Researcher: The target is anaerobic nitric oxide reductase flavorubredoxin from Clostridiaceae, possibly just one domain of it: MDPAGYEVVPEAPSPIPSESATPMNTEMPTYVCTVCGYVYDPVAGDPDNGVDPGTPWEEVPSDWTCPLCGVGKDQFEQN

The starting binder is a nanobody of 124 residues: QVQLVESGGGLVQAGDSLTLSCAASGRTSSLFNMGWFRQHPGKEREFVASIRWRDDEPYYADSVKGRFTISRDDVKNMVYLQMNSLKPEDTAVYYCAAIELFRYRNHVISEHYWGQGTQVTVSS

Predicted starting complex, target first:
Amino acid sequence: MDPAGYEVVPEAPSPIPSESATPMNTEMPTYVCTVCGYVYDPVAGDPDNGVDPGTPWEEVPSDWTCPLCGVGKDQFEQN
Amino acid sequence: QVQLVESGGGLVQAGDSLTLSCAASGRTSSLFNMGWFRQHPGKEREFVASIRWRDDEPYYADSVKGRFTISRDDVKNMVYLQMNSLKPEDTAVYYCAAIELFRYRNHVISEHYWGQGTQVTVSS
């Protein structure tokens, strides 16, 4: 099996976040910090640092940094 | 699941070196990152260093860059933190961490696994 380049993060076994909800619209995917695992969720934003709820990743300021480890957006990956 | 056990902590003098080890057991081949966090008395845990599981790419907090080195040994399922030029400000409980990522619908969520912590005390 090929471990490189896939890709696909396994389906979560977690208890119920909002399991009945229609999937969040595909225009607002989440991004994960590849350094520390913080997940940027556009629905929640990062309001303490000036990123309002509902801000898609593309609209997050280029100088925004991960609230947990301080890295820039270039260390984040979609999905 | 993944279990993590840290070792190698202790009391040292400023300027000394110390190596922390983290033994990982359980299933480790699909982890995203492993790394180290530390917690100073009365403070929140802070990031120290990480190593990306797929390609061994390291990352360091600015406060330790140039002094600390993270590495791993795939054969032994060990992750190491070499700490050089230690300062009293490095005094903390150091936690090994492992990170898995999962997809839920259109979202990625993370699961963090933590060790029990190992005390590092650097006296002046």
């Amino acid at each position: 099996m090929d471990p490189a380049g896939y890709e696909v993060v396994p389906e979560a076994p977690s208890p119920i976040p909002s399991e009945s909800a229609t999937p969040m619209n595909t225009e607002m995917p989440t991004y994960v910090c590849t350094v520390c695992g913080y997940v940027y969720d556009p629905v929640a934003g990062d309001p303490d640092n000036g990123v309002d709820p509902g801000t898609p990743w593309e609209e997050v300021p280029s100088d925004w940094t991960c609230p947990l480890c301080g890295v820039g957006k270039d260390q984040f990956e979609q999905n | 699941q993944v279990q993590l056990v840290e070792s190698g902590g202790g009391l040292v003098q400023a300027g000394d070196s110390l190596t922390l080890s983290c033994a990982a057991s359980g299933r480790t081949s699909s982890l995203f990152n492993m790394g180290w966090f530390r917690q100073h008395p009365g403070k929140e845990r802070e990031f120290v260093a990480s190593i990306r599981w797929r390609d061994d790419e390291p990352y360091y907090a600015d406060s330790v860059k140039g002094r600390f080195t993270i590495s791993r040994d795939d054969v032994k399922n060990m992750v190491y933190l070499q700490m050089n030029s230690l300062k009293p400000e490095d005094t903390a409980v150091y936690y090994c961490a492992a990170i898995e990522l999962f997809r839920y619908r259109n979202h990625v969520i993370s699961e963090h696994y933590w060790g029990q912590g190992t005390q590092v005390t650097v006296s002046s």

How does it sit on the target?

Modeller: It has no reliably predicted position. Every structure and change in binding here is computed, not measured. Numbering runs sequentially along each chain, without an antibody scheme, and CDR1 to CDR3 are the binder's variable loops.

Researcher: Is Leu101 to Met, in the binder's CDR3, a gain-of-affinity swap?

Modeller: No, predicted affinity is about unchanged. One hydrophobic side chain replaces another, and neither version settles into a dependable pose, so there are no contacts to compare. Leucine stays.

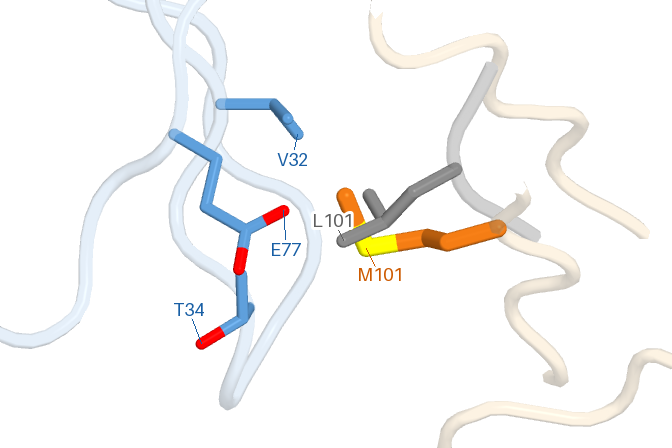
Leu101 to Met near target Val32, Thr34 and Glu77, with the old binder laid onto the new pose, the old side chain gray, the new orange and target residues blue. In every panel, a dashed line is a polar contact in that particular model; the description keeps to bonds found in a majority of the models.

Researcher: How would you rate His107 to Arg, also in CDR3?

Modeller: Most likely beneficial to binding. The binder now has a credible pose, in which Arg107 forms a salt bridge with target Asp41. Arginine is longer than histidine and dependably positive, which probably suits that carboxylate. This mutant becomes the best design so far.

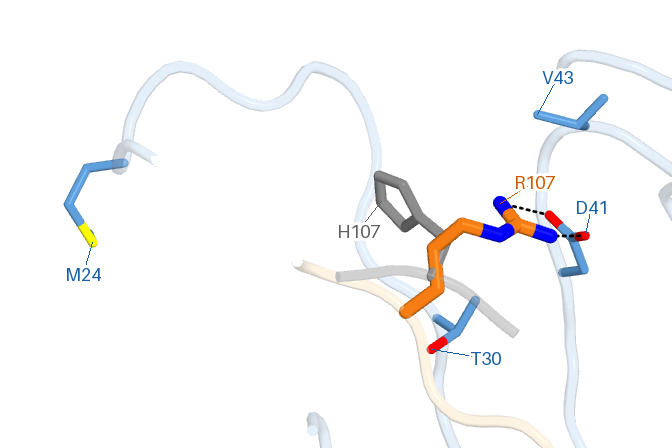
His107 to Arg, with target Met24, Thr30, Asp41 and Val43.

Researcher: Do Asn106 to Thr, Glu111 to Val and His112 to Ser together make that design a weaker binder?

Modeller: Yes, it is predicted to be weaker, and its placement becomes uncertain. Of these CDR3 residues, Asn106 grazed target Thr26, Pro29 and Thr30, Glu111 had no lasting partner, and His112 hydrogen-bonded to the backbone of target Cys36. Losing that bond may matter, but no swap is isolated. All three are dropped.

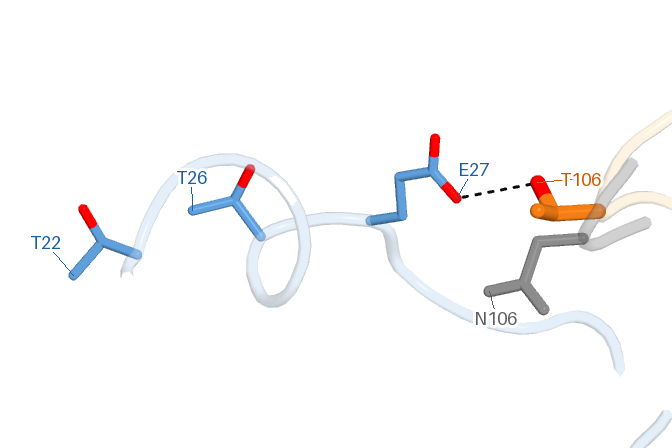
Asn106 to Thr, with target Thr22, Thr26 and Glu27.

Researcher: Is binding gained or reduced with Val108 to Leu in CDR3?

Modeller: Reduced, by prediction. Valine made a backbone hydrogen bond to target Thr30 and lay against Asn79. Leucine contacts target Val32 and Asn79, but the binder moves, losing the bonds from its Arg52 to target Thr34 and its His112 to target Cys36. Here the added packing seems not to repay those losses, so valine stays.

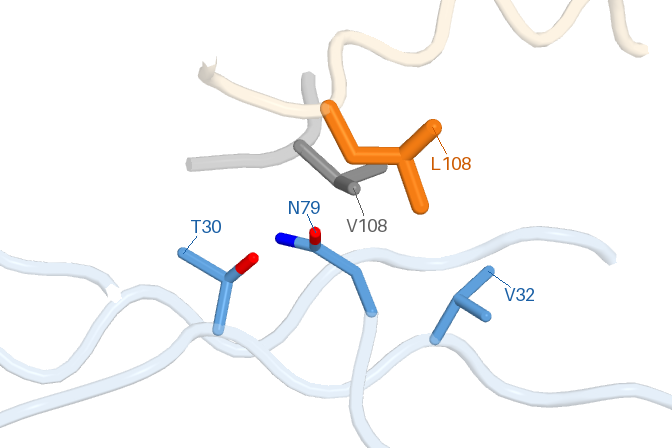
Val108 to Leu, with target Thr30, Val32 and Asn79, the old binder overlaid on the new pose.

Researcher: Does Asn106 to Ser improve affinity?

Modeller: No, computed affinity falls. Asparagine only brushed target Thr26, Pro29 and Thr30, while the shorter serine holds no contact and the pose moves. Such light contacts hardly explain the drop. Asparagine is kept.

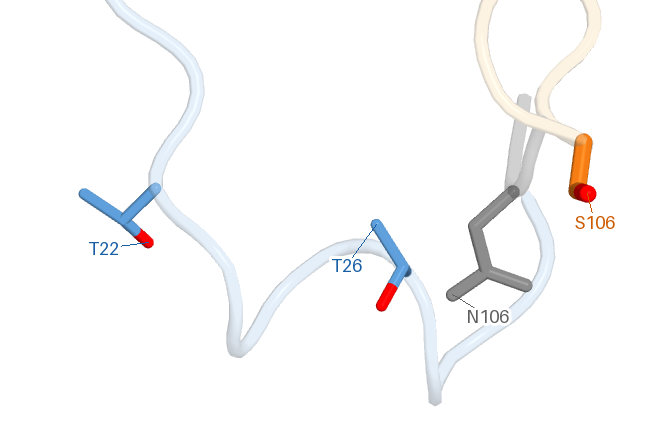
Asn106 to Ser, with target Thr22 and Thr26.

Researcher: Rate a CDR3 mutant combining Phe102 to Leu, Arg105 to Lys and Glu111 to Arg.

Modeller: Most likely neutral, so it isn't adopted. Phe102 rested on target Pro13, Ser14 and Pro15, and Arg105 formed a salt bridge with target Glu11. Their replacements hold nothing steadily, nor does position 111 in either form. The pose shifts and binder His112 loses its bond to target Cys36. The contacts don't explain why this costs so little.

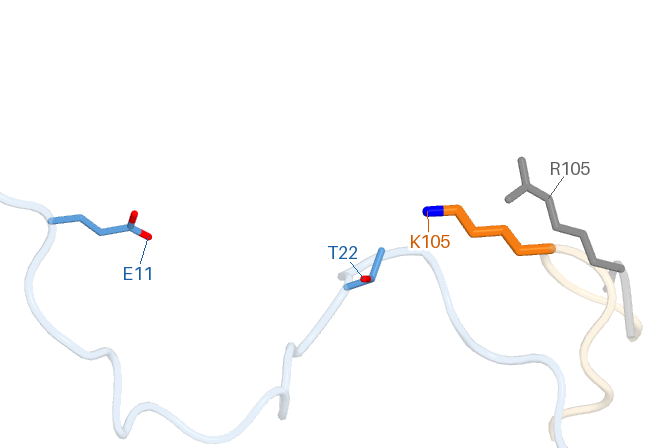
Arg105 to Lys, with target Glu11 and Thr22.

Researcher: Is the binder weaker with Asn33 to Trp, Arg105 to Asn and His112 to Tyr?

Modeller: Yes, weaker in the prediction, with no trustworthy pose. Asn33, in CDR1, hydrogen-bonded to the backbone of target Thr34 and Val35, while Arg105 paired with target Glu11 and His112 bonded to target Cys36. Tryptophan may be too bulky so near the target backbone, but any of the swaps could be responsible. None is kept.

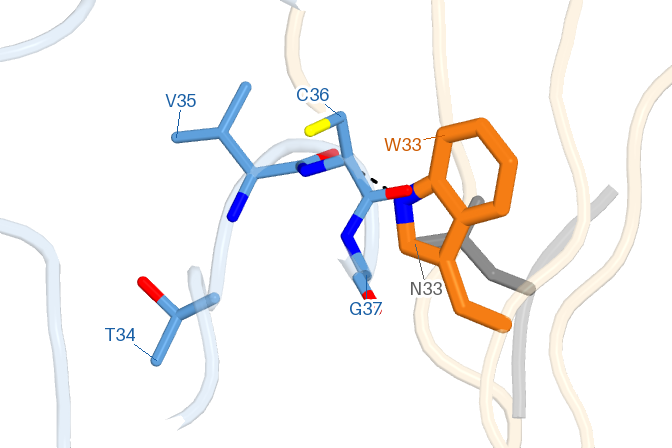
Asn33 to Trp, with target Thr34, Val35, Cys36 and Gly37.

Researcher: Is binding gained or reduced with Ile99 to Thr in CDR3?

Modeller: Gained, as modelled. Isoleucine lay against target Cys36 and Gly37. Threonine keeps the Gly37 contact and hydrogen-bonds to the Cys36 backbone, suggesting that a small polar group suits this exposed main chain. The gain comes although binder Asn33 and Arg52 lose their bonds to target Thr34, and binder Arg54 its salt bridge to target Glu77. Thr99 is carried forward with Arg107.

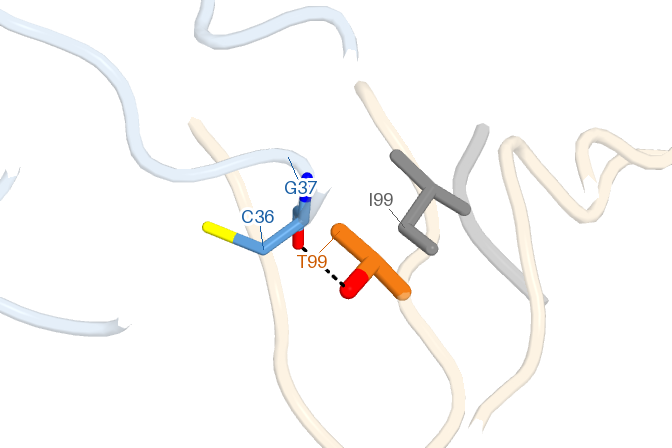
Ile99 to Thr, with target Cys36 and Gly37.

Researcher: Is Phe32 to Ile, in CDR1, a gain-of-affinity swap?

Modeller: No, it reduces predicted affinity. The ring covered target Val32, Thr34 and Gly37, whereas isoleucine only skims Thr34. The shifted pose reconnects binder Arg52 with target Thr34 and binder Arg54 with target Glu77, but in this design that apparently cannot offset the lost packing. The swap is dropped.

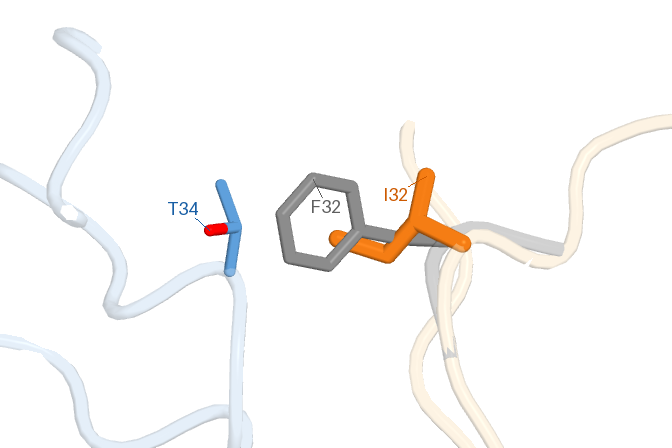
Phe32 to Ile, with target Thr34, the old binder overlaid on the new pose.

Researcher: How does Tyr104 to Glu rate?

Modeller: Neutral for binding, most likely. Neither side chain engages the target consistently from this CDR3 position, which may be why even a new negative charge makes little difference. Tyrosine stays.

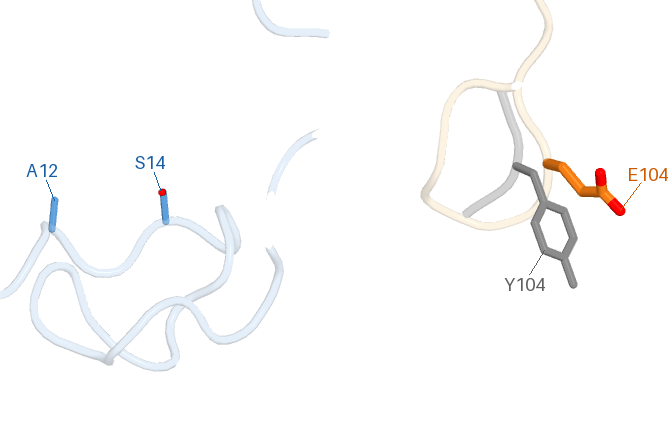
Tyr104 to Glu, with target Ala12 and Ser14.

Researcher: Does Tyr59 to His, in CDR2, make a weaker binder?

Modeller: Not weaker, just about equivalent in the prediction. Tyrosine sits against target Val35 and Val71, while the smaller histidine reaches only Val35. The Val71 contact appears dispensable, but the best design so far stands.

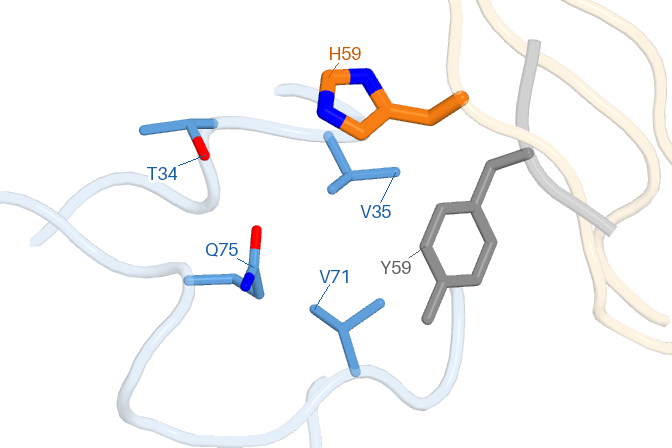
Tyr59 to His, with target Thr34, Val35, Val71 and Gln75.

Researcher: Is binding gained or reduced with Thr99 to Trp?

Modeller: Predicted binding is greatly reduced, and the binder can no longer be placed with confidence. Threonine bonded to the backbone of target Cys36 and fitted against Gly37. Since isoleucine also allowed a pose here, the large indole probably lacks room. Threonine stays.

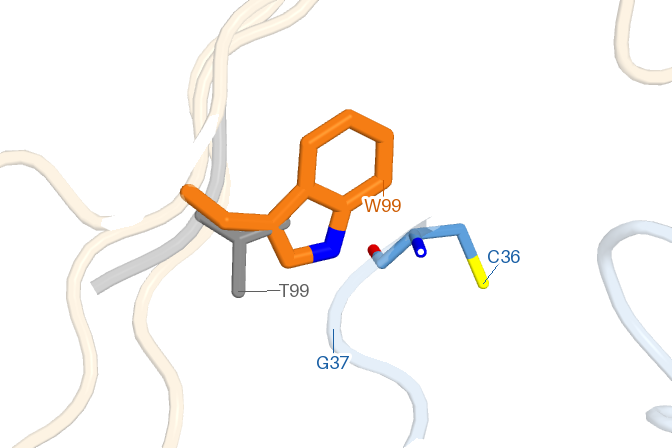
Thr99 to Trp, with target Cys36 and Gly37.

Researcher: Does Tyr59 to Ala raise affinity?

Modeller: No, computed affinity is about the same. Alanine keeps target Val35 and gives up Val71, while binder Arg54 gains contact with target Ser18 and a salt bridge to Glu77. Position 59 seems not to need a ring, though with no gain the tyrosine remains.

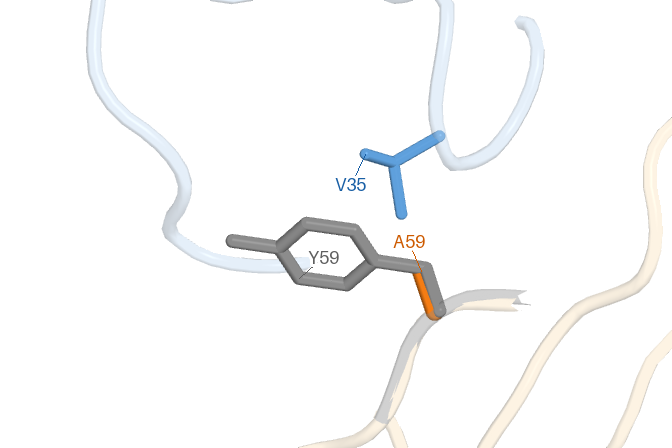
Tyr59 to Ala, with target Val35, the old binder overlaid on the new pose.

Researcher: Rate His112 to Phe.

Modeller: Most likely beneficial. In the best design so far, His112 simply leans on target Leu68. Phenylalanine extends that contact to target Gly37 and Tyr38, and a nonpolar ring plausibly suits this hydrophobic patch better. Binder Asn33 and Arg52 also regain their bonds to target Thr34, and binder Arg54 meets target Ser18, though Asn33 loses its packing against target Cys36. Phe112 is carried forward.

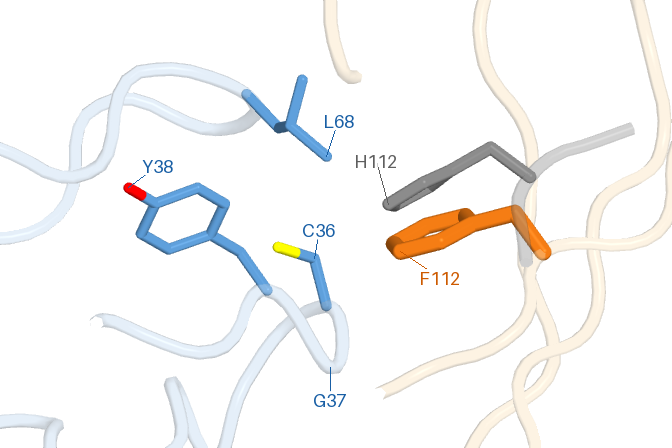
His112 to Phe, with target Cys36, Gly37, Tyr38 and Leu68.

Researcher: Would Arg52 to Lys, Tyr59 to Trp and Ser110 to Leu together weaken the binder?

Modeller: Yes, it is predicted to be far weaker, and it sits differently. In CDR2, position 52 trades its hydrogen bond to target Thr34 for a glancing contact with Gln75, and position 59 moves from target Val35 and Val71 to Val71 and Gln75. In CDR3, Ser110 bonded to the backbone of target Gly37, whereas leucine, lacking a hydroxyl, lies on target Val32 and Thr34. The lost bonds may have helped orient the binder, but the blame can't be divided. All three are dropped.

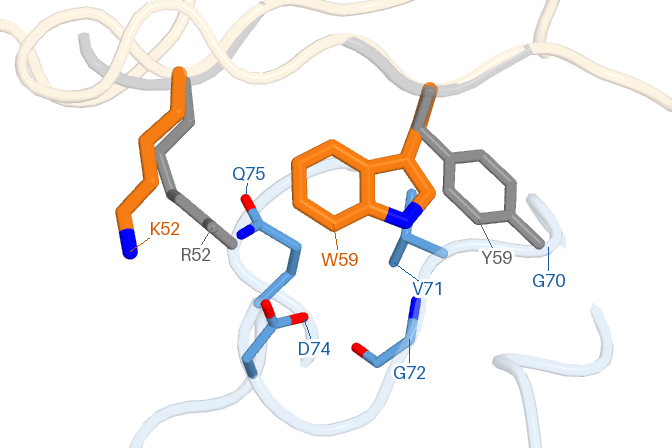
Tyr59 to Trp and Arg52 to Lys, with target Val71, Asp74 and Gln75, the old binder overlaid on the new pose.

Researcher: With Thr99 and Phe112 in place, is binding gained or reduced by Val108 to Leu?

Modeller: Reduced again, by prediction. Valine now contacts target Ile16 and Asn79. Leucine reaches target Val32, Val39 and Asn79, with a backbone hydrogen bond to Thr30. But the pose shifts: binder Leu101 loses its backbone bond to target Ile16, binder Arg54 leaves target Ser18, and binder Asn33 exchanges its bond to target Thr34 for packing against Cys36. Those losses may outweigh the local gain, and the swap isn't kept.

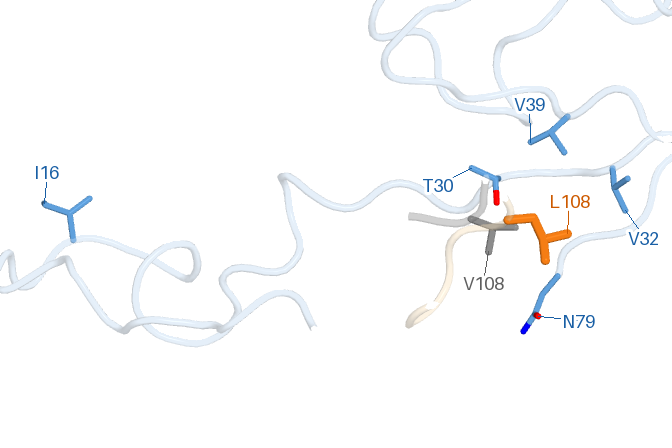
Val108 to Leu, with target Ile16, Thr30, Val32, Val39 and Asn79.

Researcher: Is Ile109 to Arg, in CDR3, a gain-of-affinity swap?

Modeller: No, expected affinity is about unchanged. Both residues graze target Val39, and arginine also brushes Asp41 without forming a salt bridge. As the pose adjusts, binder Arg107 bonds to the backbone of target Met28 and binder Asn33 meets target Cys36, while binder Leu101 and Arg54 leave target Ile16 and Ser18, respectively. These changes may cancel out. The best design so far stands.

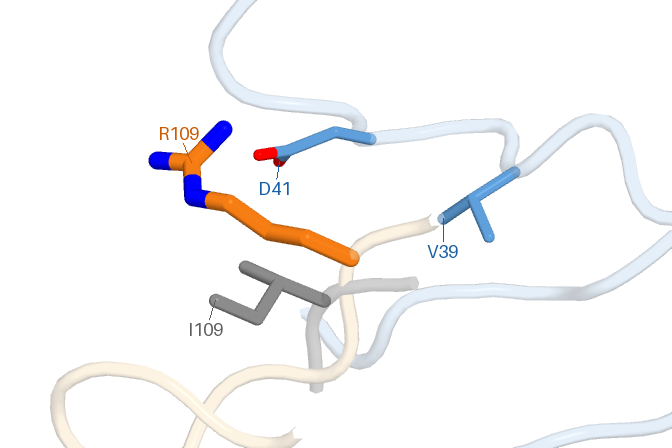
Ile109 to Arg, with target Val39 and Asp41.

Researcher: How would you rate Glu57 to Ser in CDR2?

Modeller: Most likely neutral. Neither residue has a stable target partner. The pose moves, with binder Arg52 leaving target Thr34 to take over the Glu77 salt bridge from binder Arg54, which also leaves target Ser18. Binder Ser30 and Asn33 pick up target Val8 and Cys36, respectively. It looks like an even exchange, and glutamate stays.

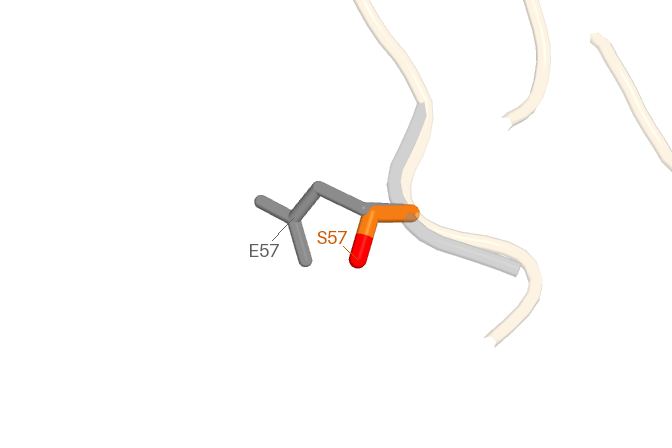
Glu57 to Ser, the old binder overlaid on the new pose, with no target residue near enough to draw.

Researcher: Do Phe32 to Ser, Val108 to Leu and Ile109 to Arg together make a weaker binder?

Modeller: Not weaker; predicted to be stronger, in fact, so all three are kept. Ser32 only skims target Gly37, giving up the ring's packing against Val32, Thr34 and Gly37. Leu108 covers target Val32, Val39 and Asn79, where valine met Ile16 and Asn79, and position 109 still grazes target Val39. In the shifted pose, binder Asn33 and Ser50 gain packing against target Cys36 and Val35, and binder Arg103 bonds to target Asn79. Binder Arg52 and Leu101 lose their bonds to target Thr34 and Ile16, and binder Arg54 leaves target Ser18.

Alone, Leu108 was predicted to hurt and Arg109 to be neutral, while Ser32 is untested. Perhaps removing the ring lets leucine use target Val32 more comfortably, but no single swap can take the credit.

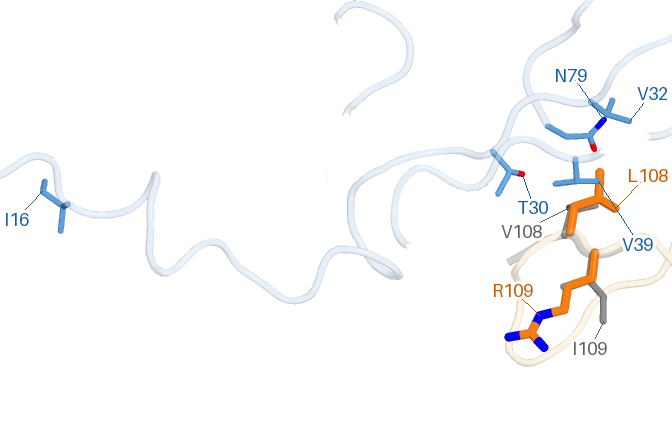
Val108 to Leu and Ile109 to Arg, with target Ile16, Thr30, Val32, Val39 and Asn79.

Researcher: Which design is best overall?

Modeller: That mutant, which has a confident modelled interface and is predicted to bind far better than the start. It carries Ser32, Thr99, Arg107, Leu108, Arg109 and Phe112: QVQLVESGGGLVQAGDSLTLSCAASGRTSSLSNMGWFRQHPGKEREFVASIRWRDDEPYYADSVKGRFTISRDDVKNMVYLQMNSLKPEDTAVYYCAATELFRYRNRLRSEFYWGQGTQVTVSS

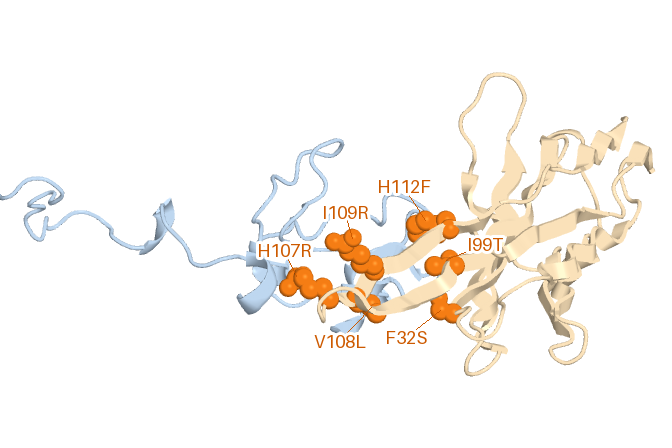
The whole final complex, target pale blue and binder pale orange, with side chains that differ from the start as orange spheres.

Researcher: What does this target want from a binder?

Modeller: The predictions favor small polar side chains that hydrogen-bond to the target backbone from Thr34 to Gly37. Binder Asn33, Ser50, Thr99 and Ser110 do this, although only position 99 is tested alone.

Around that stretch they favor hydrophobic cover: binder Phe112 on target Tyr38 and Leu68, with framework Phe37, Phe47 and Trp114 sharing target Val35, Leu68 and Cys69. Binder Leu101 and Leu108 cover target Val32, but Leu108 is favored only alongside its companion swaps. Arginines suit the acidic residues, above all binder Arg107 at target Asp41, with binder Arg54 at target Glu77 a less constant pairing.

Binder positions 57, 59 and 104 tolerate the single swaps tried. The predictions argue against great bulk at 99, serine at 106, and isoleucine at 32 or leucine at 108 as lone swaps. Less certainly, since the evidence comes from combined swaps, they also disfavor large side chains in place of the backbone-binding residues at 33 and 110.